Interviewer: The target is a DUF4843 domain-containing protein from Butyricimonas, possibly just one domain of it: MSKYILFFFLLAALGSCKNDELMDYNSGHFLQWTMADRDSLKFSFSHYPENDELEVKLELQLKGDLLKKAQSYRIEVVDSLTSALPGNYRLPENPLFRPEQVVDTFSFVLVKNDALSAPVVLTLAIVTNDYFMPGMETYRYACIVFNNVPTKPLWWDDEMERYLGTYSPLKYEQFILCTKVNDLSGVDPVTLRKYALEFKAYIALNGITEANGDPMEIPIY

The starting binder is a nanobody: EVQLVESGGGVVQPGGSLRLSCAASGFFLHLVNMSWVRQAPGKGPEWVSSINMVDDKTLYADSVKGRFTISRDNSKNTLYLQMNSLRPEDTALYYCAKEDLLKPGVIDYSSQGTLVTVSS

This is the structural model for those sequences.
């Protein structure tokens, strides 16, 4: 008789020889997203005009003992909570959670196509497999909202218009193609002026106008 | 299963205020466009206000602009309508409505409604 059987006997005030109700600690591992199901990651391909695909990384948390070796986990698309088409994403086939750590990264790809003229949602659930169960329900689902709809970025405010002028979808797209920058929030004035001057020269060199044929104004005041 | 349960209706004097709540279950409120709709006695449904899922941009019917405010608390999965400066013509059954996730612009669920009565 092993000490394990004696331990089980000492814990049981039930009066029966137990079939093995003791948890296998390997099966006691839980995974959850770090973001809550009430939050979402939001992307617009209009802010990445040179990219047909965007890699997205979601952080996972392990609950329970650390893994001693890499173990596979299962992520599924929740069809009832997903409006993205299968061609709008690619998931890894056999993702692994690395050993000896409490966090890891799930990487997948968003795919641009013409069907992204309105926002779509991709909802990814952690599903039970041989090695993991989902953790807290609030962290079971990760929600990704994405589109290819031109949107005025929040940093293109009244102050920014003194440099770049009035926002237009074409102007912002050309700015990104020119500078390779899609976010000027927090940029110091010297660097901002440098980008604006670079963009103004680019507009002139390439003969770029607004969609209606009007001049594309870069005032740089 | 999708459920929308509203509360906060009642009787109020003209110029008063009420706050309606619409608790959602079976879907994530932040992933869909949401609306408030009202129906006065003997009249058809009237759109009141909407909130957009992407940027939380709000829209209002001209009859309620400046008096009503739509909002949501995603941590509680709950939609709100703050109604100020209420008038007798605001008397109606108020209900919340969810757009179809797969067919934007199409309402697929609505609540049963809560009665708001504005009378002296």

Where do the two meet?

Designer: On a patch of strands and loops. The target's strands supply Lys42 and a largely hydrophobic surface that includes Val121, Tyr141, Cys143 and Val145. Its loops add Pro119, a polar stretch from Asp37 to Ser40, and another stretch from Asp79 to Ser83. Numbering is sequential along each chain and follows no antibody scheme. Every structure and binding effect here comes from computation, not measurement.

Interviewer: Take the starting design as the baseline. What happens with glycine in place of the binder's Leu101, which rests against the target's Leu81, Thr82, Ser83 and Val121?

Designer: Predicted binding is weaker, so leucine stays. The variant has no reliable modelled pose, but glycine has no side chain to cover that surface, and it may also loosen the binder's loop.

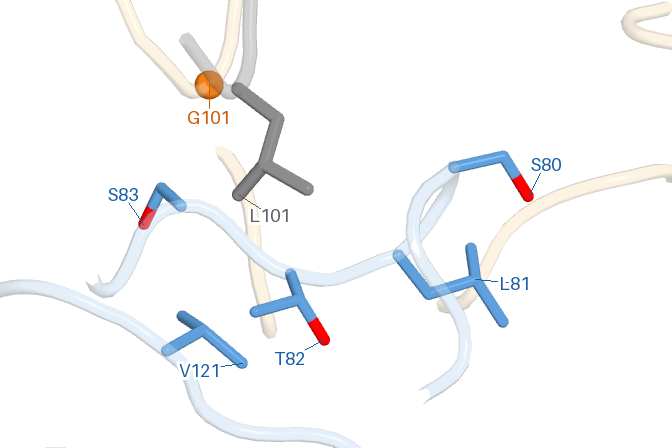
Glycine in place of Leu101 near target Leu81, Thr82, Ser83 and Val121, with the old side chain gray, the new residue orange and the target blue. Dashes in these pictures mark polar contacts in a single prediction; some don't hold up in repeat predictions, and the text doesn't count them.

Interviewer: The binder's Leu31 touches target Val121 and Cys143. What about histidine in its place?

Designer: That is computed to be strongly unfavorable, and the baseline stands. Where the histidine would sit is uncertain. My inference is that a polar ring pays to shed its water against these nonpolar residues and gets little back.

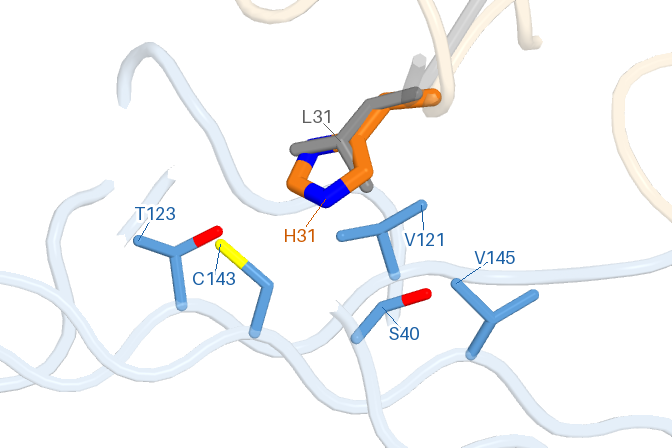
Histidine in place of Leu31, with target Ser40, Val121, Thr123, Cys143 and Val145.

Interviewer: And glycine in place of the binder's Met53, which lies against target Val145?

Designer: This variant is expected to be a weaker binder and is set aside. It cannot be placed on the target with confidence, though losing methionine's hydrophobic contact is a plausible cause.

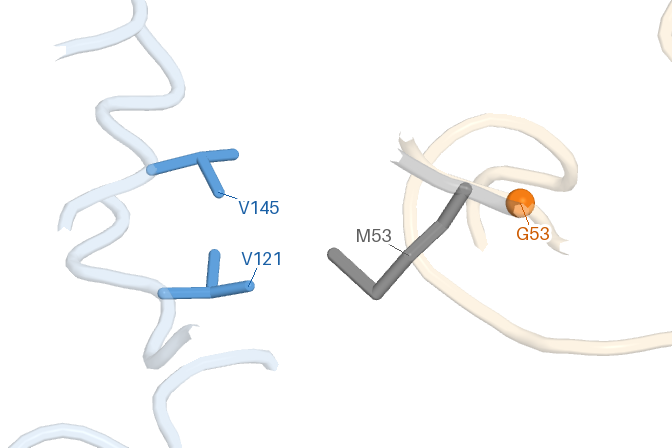
Glycine in place of Met53, with target Val121 and Val145.

Interviewer: The binder's Phe28 sits among target Asp37, Leu81, Tyr141 and Cys143. How does arginine fare there?

Designer: It is predicted to diminish binding sharply, so phenylalanine remains. No dependable arrangement of the complex emerges. A flexible, charged side chain is probably a poor substitute for a flat ring among mostly hydrophobic neighbors.

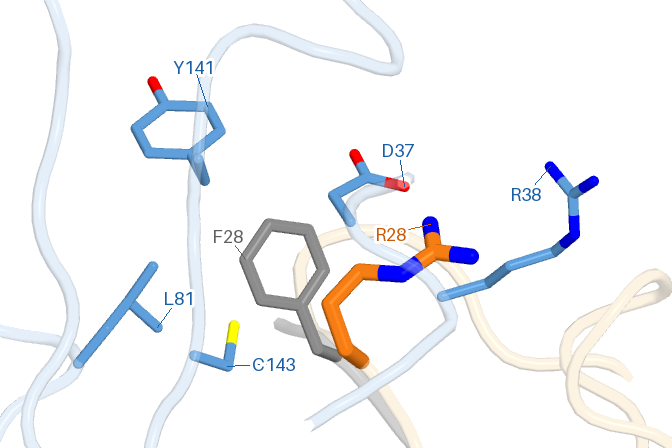
Arginine in place of Phe28, with target Asp37, Arg38, Leu81, Tyr141 and Cys143.

Interviewer: Back to the binder's Met53 and its contact with target Val145. What does phenylalanine do in its place?

Designer: The mutation is predicted to boost binding, and this variant becomes the baseline. Phe53 still meets Val145, extends to the target's Pro119 and Val121, and forms a hydrogen bond from its backbone to target Lys42. The broad ring likely covers more of the hydrophobic surface than methionine's narrow chain can.

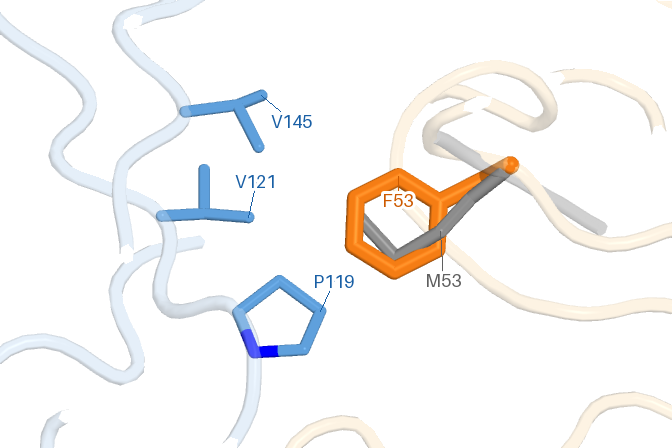
Phenylalanine in place of Met53, with target Pro119, Val121 and Val145.

Interviewer: The binder's His30 hydrogen-bonds to the backbone of target Asp37 and leans on Arg38, Asp39 and Cys143. Suppose asparagine takes its place.

Designer: That variant is inferior by the score, and histidine is kept. Asn30 retains only the contact with Arg38. Asparagine can form hydrogen bonds too, but it seems to lack the reach and ring surface that let histidine fit along this target loop.

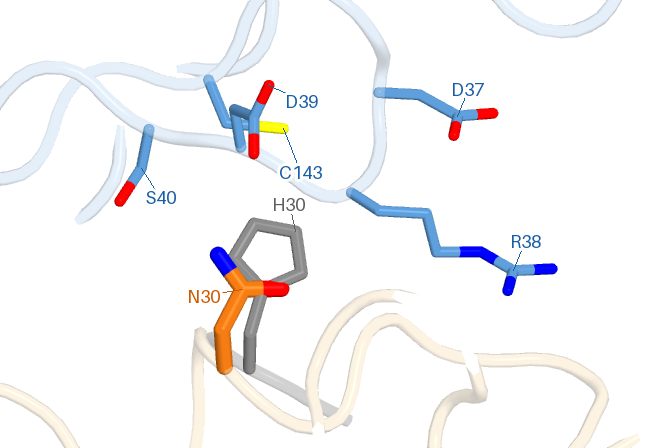
Asparagine in place of His30, with target Asp37, Arg38, Asp39, Ser40 and Cys143.

Interviewer: What about isoleucine in place of the binder's Phe27, which only grazes target Leu81?

Designer: Predicted binding is essentially unchanged, so the baseline keeps Phe27. Isoleucine brushes Leu81 just as lightly, which suggests that neither side chain contributes much to the interface.

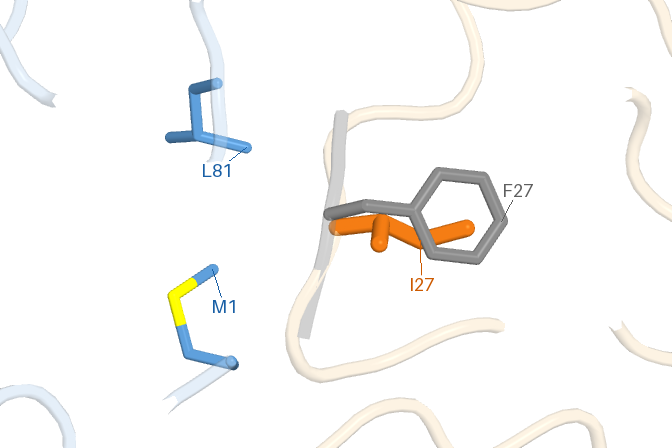
Isoleucine in place of Phe27, with target Met1 and Leu81.

Interviewer: The binder's Phe53 now spans target Pro119, Val121 and Val145, with its backbone bonded to Lys42. How does leucine compare?

Designer: It is computed to be unfavorable, and Phe53 stays. Leucine preserves the Lys42 bond and the Val145 contact but gives up Pro119 and Val121. Being hydrophobic is apparently only part of the requirement, with size and shape mattering as well.

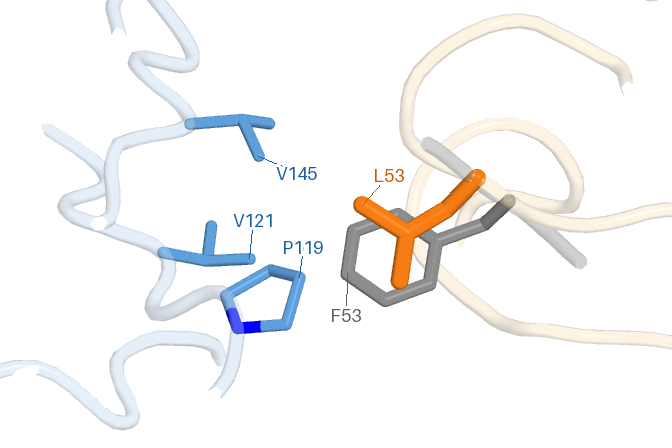
Leucine in place of Phe53, with target Pro119, Val121 and Val145.

Interviewer: And isoleucine in place of the binder's Leu31, the residue against target Val121 and Cys143?

Designer: This variant is expected to be a stronger binder, so Ile31 joins Phe53 in the baseline. It holds those contacts and adds target Leu81, although the binder's Leu101 loses touch with Val121. Leucine and isoleucine are the same size, so the gain probably comes from shape: branching nearer the backbone may fit this spot more closely.

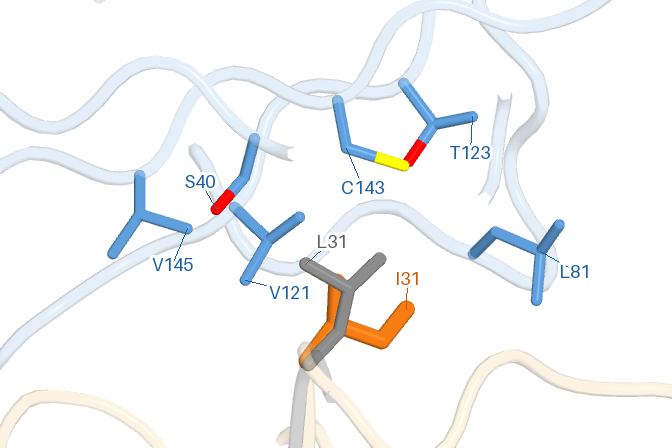
Isoleucine in place of Leu31, with target Leu81, Val121, Thr123 and Cys143.

Interviewer: What if glutamine takes the place of the binder's Phe53, over target Pro119, Val121 and Val145?

Designer: Predicted binding is much weaker, and the mutation is dropped. Glutamine makes only glancing contact with the target's Lys42, Pro119 and Val121, and the backbone hydrogen bond is gone. Its polar amide presumably finds little to pair with on this nonpolar patch.

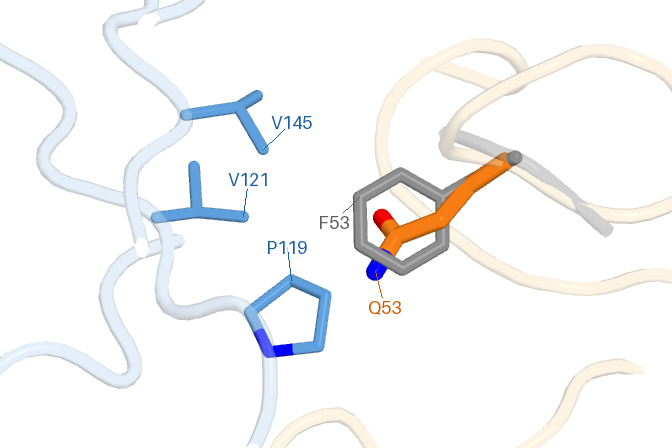
Glutamine in place of Phe53, with target Pro119, Val121 and Val145.

Interviewer: And proline in place of Phe53, facing the same patch?

Designer: By the score it is far inferior, so phenylalanine stays again. The backbone bond to target Lys42 survives, and the binder's Asn74 picks up a contact with target Arg38, but position 53 loses its hydrophobic packing. Proline is probably too compact to reach across the patch, and it may strain the loop. The hydrogen bond alone appears insufficient.

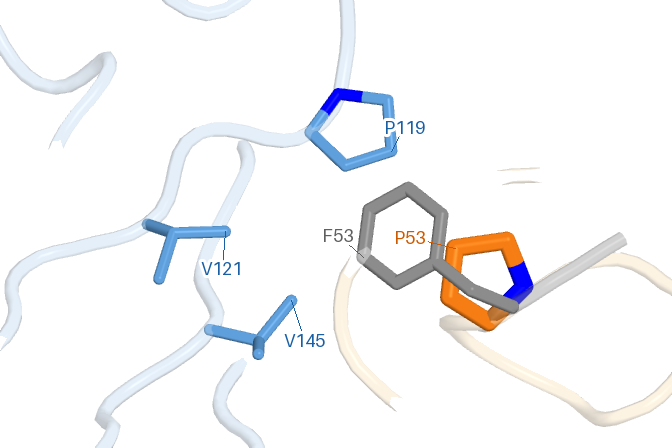
Proline in place of Phe53, with target Pro119, Val121 and Val145.

Interviewer: The binder's Leu102 touches target Ser83. What is the effect of lysine in its place?

Designer: Predicted binding is stronger, and Lys102 is carried into the baseline. It stays against Ser83, forms a salt bridge with target Asp79, and hydrogen-bonds to the backbone of Asp79 and Thr82. The binder's Leu101 also regains its contact with target Val121. The likely reason is that this loop offers a negative charge and backbone oxygens, which lysine's amino group can use and leucine cannot.

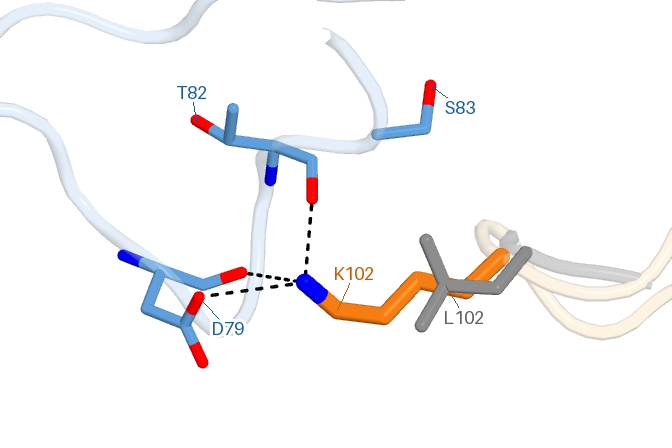
Lysine in place of Leu102, with target Asp79, Thr82 and Ser83.

Interviewer: How about histidine in place of the binder's Phe28, which still contacts target Asp37, Leu81, Tyr141 and Cys143?

Designer: That mutation is computed to be highly unfavorable and is not kept. Histidine touches Asp37 and Tyr141 and adds a hydrogen bond to the Asp37 backbone, but it loses Leu81 and Cys143. The binder's His30 also stops resting against Asp37, as it does in the baseline. The new bond apparently cannot repay the lost packing.

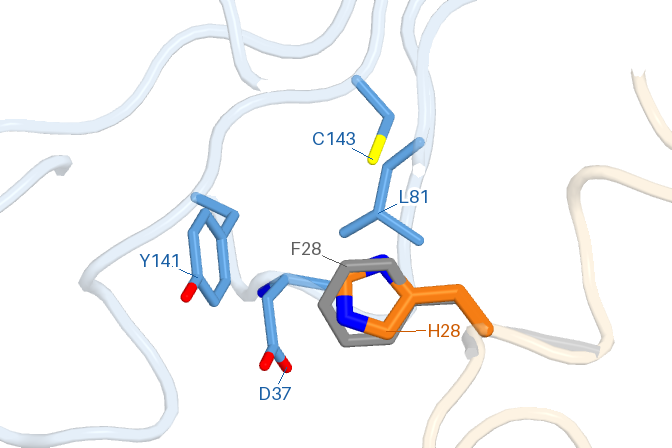
Histidine in place of Phe28, with target Asp37, Leu81, Tyr141 and Cys143.

Interviewer: With those same neighbors around it, what does arginine in place of Phe28 do on the current baseline?

Designer: It is predicted to diminish binding, though by less than on the starting design, and Phe28 remains. Arginine lies against target Asp37 and forms a salt bridge with it, but comes close to the positive charge of target Arg38. The contacts with Leu81, Tyr141 and Cys143 disappear, and the binder's His30 loses its packing against Asp37 and Asp39. Those losses and the repulsion probably outweigh the salt bridge.

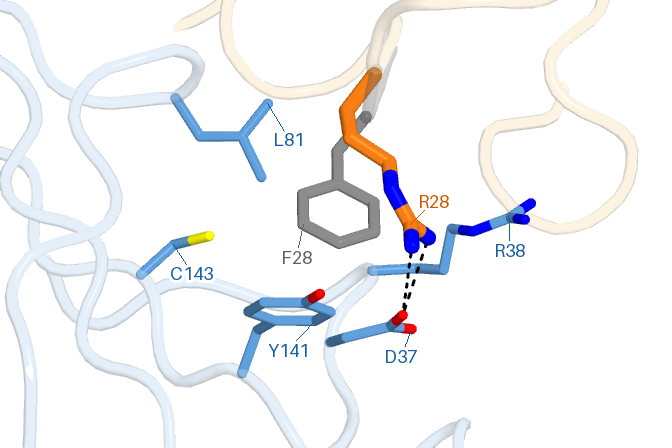
Arginine in place of Phe28, with target Asp37, Arg38, Leu81, Tyr141 and Cys143.

Interviewer: Which design ranks highest overall?

Designer: The one with phenylalanine in place of Met53, isoleucine in place of Leu31 and lysine in place of Leu102. It is expected to be a much stronger binder than the start, and its interface is modelled with confidence. Its sequence is: EVQLVESGGGVVQPGGSLRLSCAASGFFLHIVNMSWVRQAPGKGPEWVSSINFVDDKTLYADSVKGRFTISRDNSKNTLYLQMNSLRPEDTALYYCAKEDLKKPGVIDYSSQGTLVTVSS

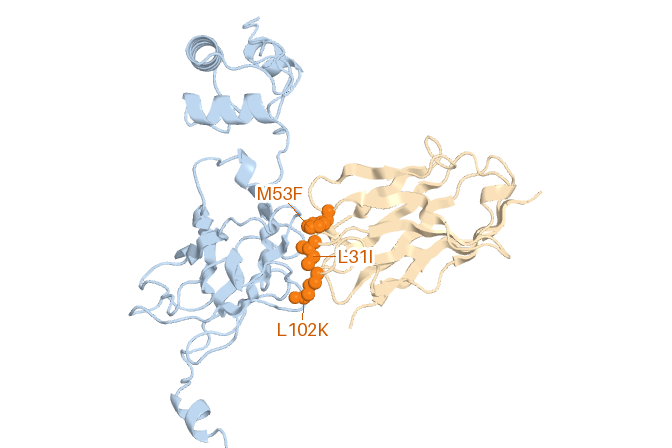
The whole final complex, with the target pale blue, the binder pale orange and the side chains that differ from the start as orange spheres.

Interviewer: So what does this target want from a binder?

Designer: The predictions favor well-fitted hydrophobic side chains over the strands and around the target's Leu81. That means phenylalanine at binder position 28, against Leu81, Tyr141 and Cys143, and isoleucine at 31, against Leu81, Val121 and Cys143. It also means a broad nonpolar ring at 53, across Pro119, Val121 and Val145, and leucine at 101, along Leu81 to Ser83.

Where the target offers polar groups, they favor partners with enough reach: histidine at binder position 30 for the Asp37 backbone, and lysine at 102 for Asp79 and the nearby backbone. The binder's own backbone at 53 and 54 bonds to target Lys42, while position 27 accepts either phenylalanine or isoleucine.

They argue against glycine at 53 or 101, leucine or proline at 53, and asparagine at 30. Above all, they argue against trading hydrophobic packing at 28, 31 or 53 for a polar or charged side chain, even one that brings a new hydrogen bond or salt bridge.